# Remodelling a nanobody on a receiver domain

The target is a response regulator receiver protein from the archaeon Methanofollis, possibly one domain of a longer chain. Receiver domains typically act as switches, controlled by phosphorylation of a conserved aspartate.

Target sequence: MGHNVLVVDDDRVTLEMMDLILHRIGYEPLIPQSIPEALEIARKRRPDLILLDVQMAPVDGWGFLDALLEGRAGADIPVMLFTARHLLPEEYARYGRRVVGVLEKPISPLELKEALDGYFSEGSG

The binder is a nanobody, numbered here sequentially along its chain.

Starting nanobody: QVQLQESGGGLVQPGGSLRLSCAASGRTFRIPAMSWFRQAPGKEREFVAVAFKVLGPTFYADSVQGRFTVSRDDAKNTVYLQMNSLKPEDTAVYYCAITALTDGGRPESYWGQGTQVTVSS

The site combines greasy and charged surface. Target residues Y92, A93 and R97 lie on one helix and Y119 on another, with the strand residues V102 and L103 and the loop residue V100 nearby. Acidic D76 and E122 sit in loops. The starting nanobody met this surface with all three CDRs and with framework residues F37, F47 and W111.

The structures and binding effects described here are a prediction model's reasonable guesses, not laboratory measurements.

## L55K + P107A

L55K + P107A in the binder: predicted to strengthen binding to the target. In CDR2, L55 had rested against target L103, and K55 found no steady partner. In CDR3, P107 had only touched target D76, whereas A107 formed a backbone-to-backbone hydrogen bond with it. Proline's backbone is less able to hydrogen-bond than alanine's, which may explain the new bond. The mutations were not separated, so the gain belongs to the pair. Both were carried forward into the reference.

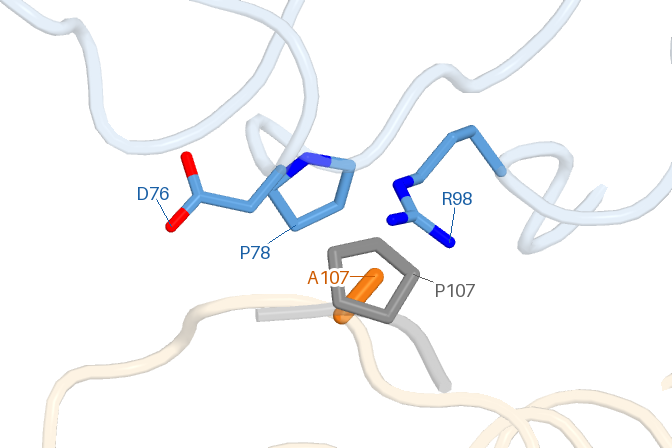
Close-up of P107A, with the old side chain in gray, the new one in orange and target residues D76, P78 and R98 in blue. Dashes in these pictures mark polar contacts in a single prediction; some don't hold up in repeat predictions, and the text doesn't count them.

## T99L + R106I

With T99L + R106I made in CDR3, this binder's predicted affinity slipped a long way below the reference. The T99 side chain had hydrogen-bonded to the backbone of target R97; L99 only leaned against that residue. R106 had hydrogen-bonded through its side chain to the backbone of target P47 and lain against D76, despite having the like-charged R46 close by. I106 kept little more than a graze of D76, and the neighboring A107 lost its bond there. Isoleucine can neither hydrogen-bond through its side chain nor offer a charge to D76, a likely part of the loss. The reference stood.

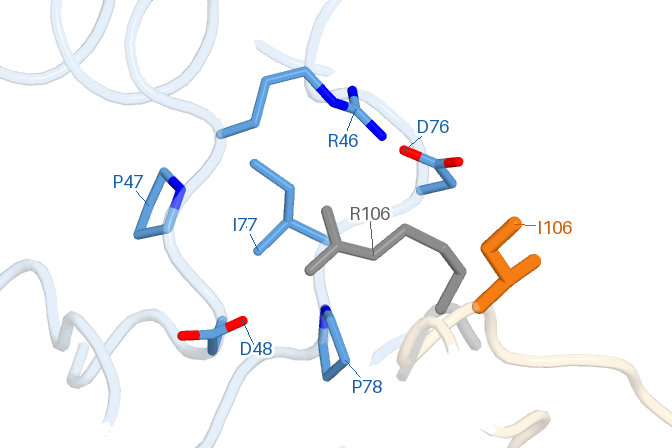
Close-up of R106I beside target residues R46, P47, D48, D76, I77 and P78.

## F52Q + A107S

The F52Q + A107S candidate showed much reduced predicted binding to the target. In the reference, F52 of CDR2 lay against target Y92, V99, V100, G101 and V102, while A107 held D76 through its backbone. The model could not place the altered binder reliably, so there are no new contacts to interpret. Glutamine is polar and has no ring, probably a poor substitute in such greasy surroundings. The share due to A107S is unclear. Neither mutation was kept.

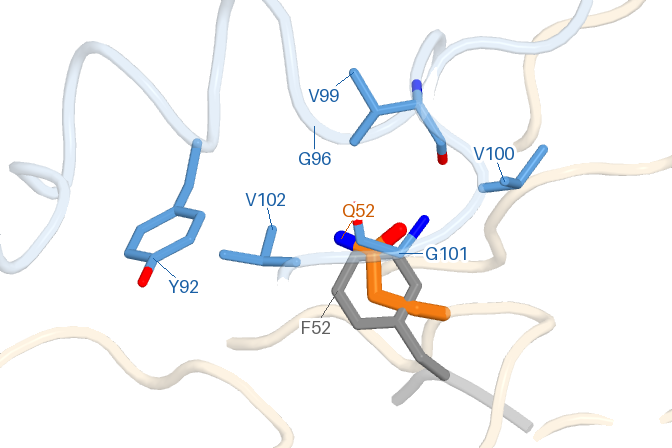
Close-up of F52Q with target residues Y92, G96, V99, V100, G101 and V102.

## T99I + S109Y

Change: T99I + S109Y. Predicted effect on the binder's hold on the target: tighter. I99 gave up the side-chain hydrogen bond to the backbone of R97 but rested against target R97, R98 and V100. S109 had made only marginal contact with R97 and R98; Y109 settled firmly against R97. Both new side chains are larger than the old ones and probably cover more of the target. The two arrived together, so they share the credit, and both joined the reference.

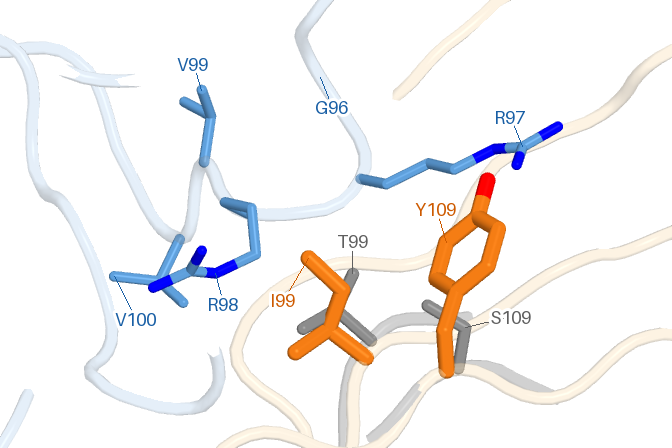
Close-up of T99I and S109Y with target residues G96, R97, R98, V99 and V100.

## V54F + F59S

V54F + F59S in the binder: predicted to weaken binding to the target severely. Both positions are in CDR2. V54 had nestled against target A115 and Y119, and F59 against L87 and V102. The candidate's placement was too uncertain to show what replaced those contacts. Serine is small and polar, so it probably could not fill the space of F59; whether the bulkier F54 also did harm cannot be told. The reference was unchanged.

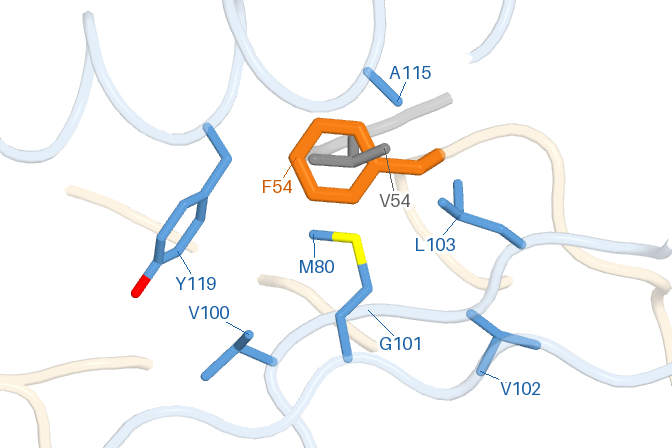
Close-up of V54F with target residues M80, V100, G101, V102, L103, A115 and Y119.

## F52M + A107R

Where F52M + A107R was made, this binder's predicted affinity fell sharply. F52 had its broad contact with Y92 and the V99 to V102 stretch of the target, and A107 its backbone bond to D76. Again no trustworthy placement emerged. Methionine is hydrophobic but not aromatic, which suggests that the ring at position 52 matters. Nor did an arginine at 107, opposite in charge to D76, rescue the pair. Both mutations were dropped.

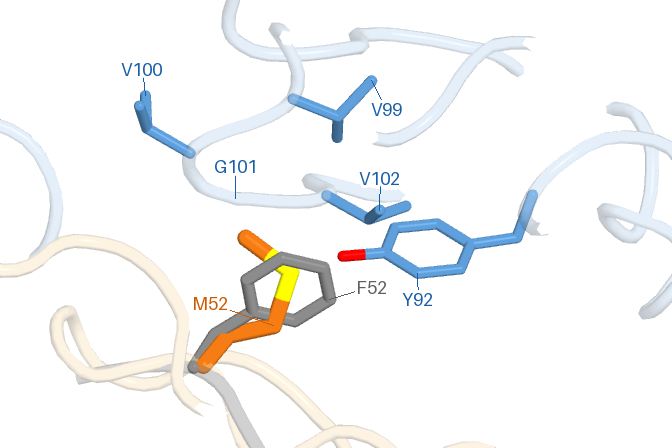
Close-up of F52M, laid onto the earlier design's pose, with target residues Y92, V99, V100, G101 and V102.

## P32S + F59I

The P32S + F59I candidate showed reduced predicted binding to the target, a plain loss rather than a collapse. In CDR1, P32 had touched target V100 and Y119; S32 kept only V100. I59 stayed on L87 and exchanged V102 for P89 and Y92. Elsewhere, the binder's I99 lost R98 and V100. Serine is smaller and more polar than proline, which may have thinned the hydrophobic contact, though F59I could share the blame. The reference stayed as it was.

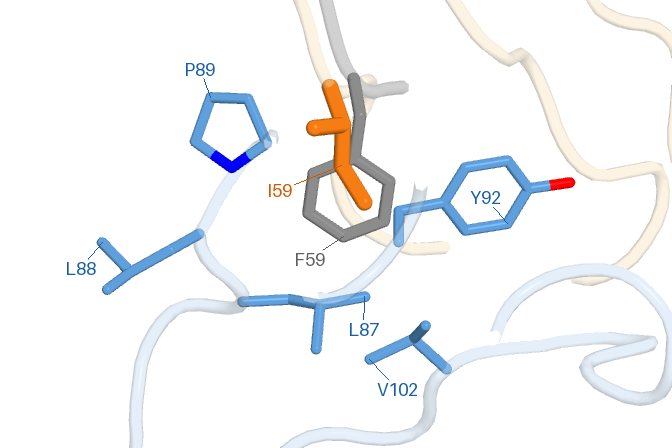
Close-up of F59I with target residues L87, L88, P89, Y92 and V102.

## V54N + G56D

Change: V54N + G56D. Predicted effect on the binder's hold on the target: much looser. V54 had sat against A115 and Y119, while G56 only skimmed target V102. The model gave no dependable position for either replacement. A polar and a charged side chain probably suit these largely nonpolar neighbors badly. The mutations were not tested apart, and neither was carried forward.

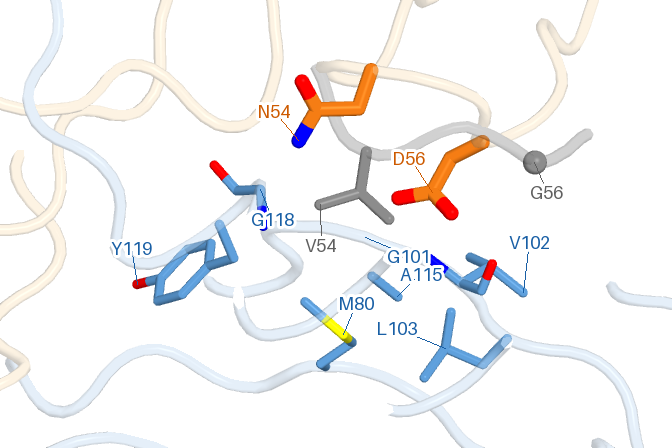
Close-up of V54N and G56D, laid onto the earlier design's pose, with target residues M80, G101, V102, L103, A115, G118 and Y119.

## P32T + Y109R

P32T + Y109R in the binder: predicted to weaken binding to the target badly. T32 kept both of proline's neighbors, V100 and Y119. R109 still lay against target R97 and added a side-chain hydrogen bond to the backbone of G96. Yet binder P57 lost V102, and I99 lost V100. Setting one arginine against another brings like charges together, a plausible cost that the extra bond did not repay. The pair was set aside.

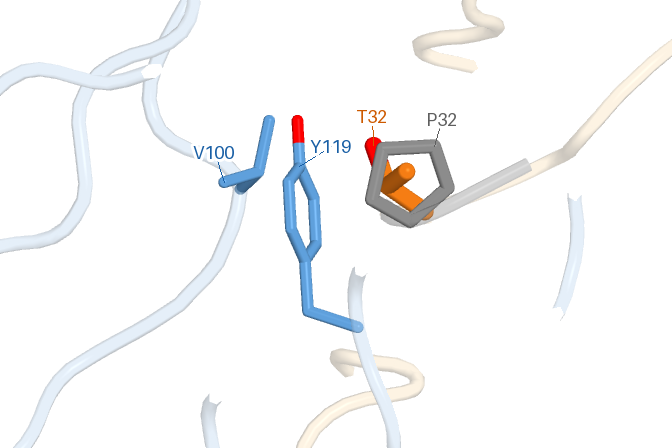
Close-up of P32T with target residues V100 and Y119.

## R30A + A107D

Where R30A + A107D was made, this binder's predicted affinity dropped steeply. The side chain of R30, in CDR1, had hydrogen-bonded to the backbone of target Y119 and F120 and lain against F120 and E122. A107 had its backbone bond to D76. The variant could not be positioned with confidence. Both mutations run against the local charges, removing a positive one near E122 and adding a negative one near D76, which may be why the pair failed. The reference held.

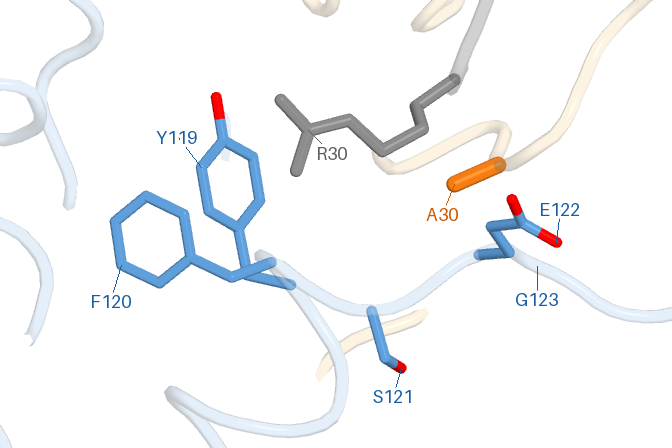
Close-up of R30A with target residues Y119, F120, S121, E122 and G123.

## P32Q + F52N

The P32Q + F52N candidate showed far poorer predicted binding to the target. P32 had met V100 and Y119, and F52 had covered Y92 and V99 to V102. No reliable arrangement of the new side chains was found. Both mutations put a polar amide where the target offers mostly hydrophobic surface, a likely mismatch. Neither was retained.

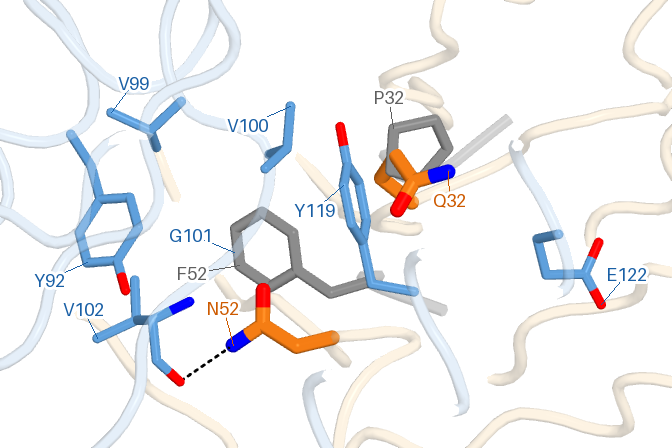
Close-up of F52N and P32Q with target residues Y92, V99, V100, G101, V102, Y119 and E122.

## T28L + R30H

Change: T28L + R30H. Predicted effect on the binder's hold on the target: looser, by a plain margin. Position 28 had no steady target contact before or after, so the contacts assign it no role. H30 touched Y119 but lost arginine's hydrogen bonds and its contact with F120 and E122. In CDR3, R106 and A107 also let go of D76. Histidine is shorter than arginine and usually less charged, so it is probably a weaker partner for E122. The reference remained in place.

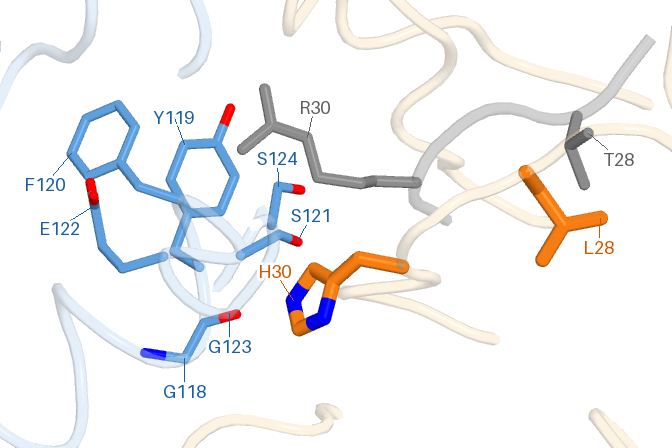
Close-up of R30H and T28L with target residues G118, Y119, F120, S121, E122, G123 and S124.

## K55G + G56S

K55G + G56S in the binder: predicted to strengthen binding to the target. Position 55 stayed at the fringe, with G55 only brushing V102 and L103. S56 gained a backbone-to-backbone hydrogen bond with V102 and another hydrogen bond to target E104. Binder V54 moved from A115 to G118, and P57 lost V102. Serine has a hydroxyl group and glycine has no side chain, which probably accounts for the E104 bond. The gain still belongs to the pair, and both mutations entered the reference.

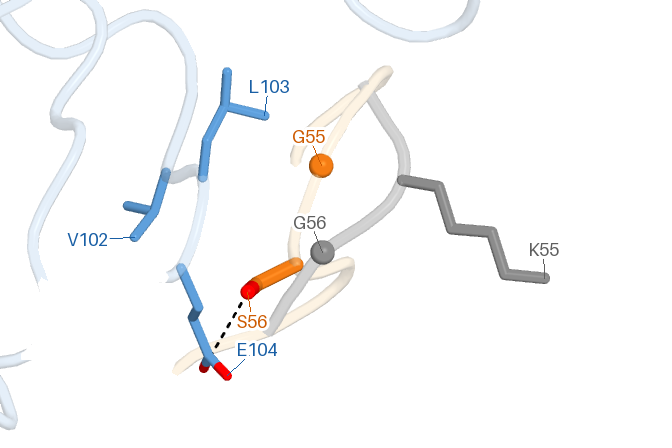
Close-up of G56S and K55G with target residues V102, L103 and E104.

## R30W + Y109W

Where R30W + Y109W was made, this binder's predicted affinity slipped heavily. W30 lay against Y119, E122 and G123 but lost R30's side-chain hydrogen bond to the backbone of Y119. W109 kept R97 and added G96. Contact therefore broadened while the prediction worsened. Losing arginine's positive charge near E122 may be part of the reason; the contacts show no clear fault at 109. Neither tryptophan was kept.

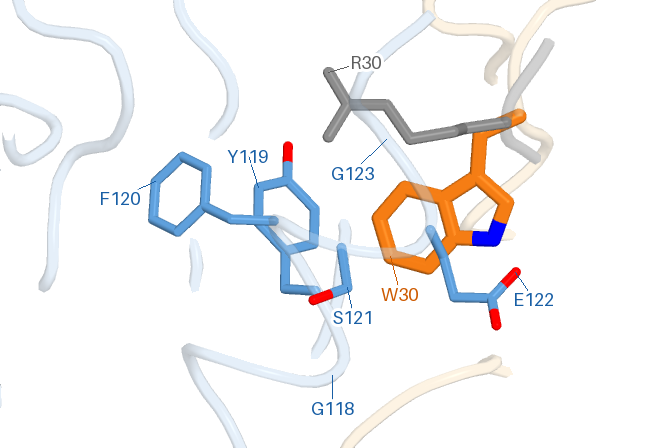
Close-up of R30W with target residues G118, Y119, F120, S121, E122 and G123.

## F59W + R106L

The F59W + R106L candidate showed reduced predicted binding to the target, again a plain loss. F59 had rested on L87, L88 and P89; W59 kept L87 but otherwise turned to H86 and V102. L106 still touched D76 but lost arginine's side-chain hydrogen bond to the backbone of P47. Leucine can supply neither that bond nor a charge to complement D76, a probable contributor. The reference was not replaced.

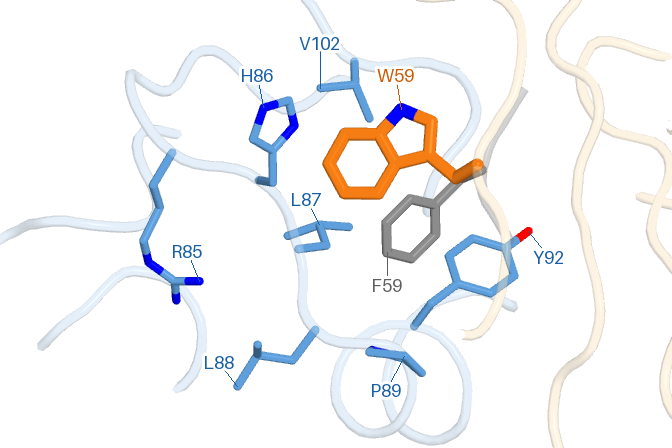
Close-up of F59W with target residues R85, H86, L87, L88, P89, Y92 and V102.

## The best design

The best design was the K55G + G56S candidate, which also carried P107A, T99I and S109Y. It is predicted to bind far better than the starting nanobody.

Final nanobody: QVQLQESGGGLVQPGGSLRLSCAASGRTFRIPAMSWFRQAPGKEREFVAVAFKVGSPTFYADSVQGRFTVSRDDAKNTVYLQMNSLKPEDTAVYYCAIIALTDGGRAEYYWGQGTQVTVSS

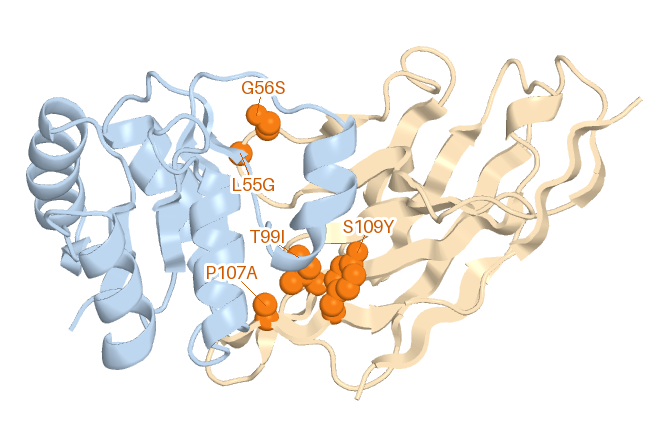
The whole final complex, with the target in pale blue, the binder in pale orange and the side chains that differ from the start as orange spheres.

## What this target wants from a binder

The predictions favor a hydrophobic core in CDR2. Phenylalanine at 52 faces Y92 and V99 to V102; glutamine, methionine and asparagine all came with large losses. Phenylalanine at 59 and valine at 54 also outlasted every replacement, as did proline at 32 in CDR1. Each of those replacements was tested alongside another mutation, so the individual costs remain uncertain.

Around that core, the predictions favor arginine at 30, near E122 and the backbone of Y119, and arginine at 106, near D76 and the backbone of P47. Alanine, histidine and tryptophan fell short at 30, as did isoleucine and leucine at 106, always in company. At 107, alanine's backbone bond to D76 looks useful, and serine, arginine and aspartate all appeared in losing pairs.

Isoleucine at 99 and tyrosine at 109 worked as a pair over R97 and its neighbors. Leucine at 99, and arginine or tryptophan at 109, featured only in losing pairs. Serine at 56 appears well matched to V102 and E104, while position 55 makes little contact and seems more permissive.

What to avoid, on these predictions, is polar side chains in the hydrophobic core, the loss of the arginines facing acidic residues, and the assumption that a bigger side chain or one more hydrogen bond must help.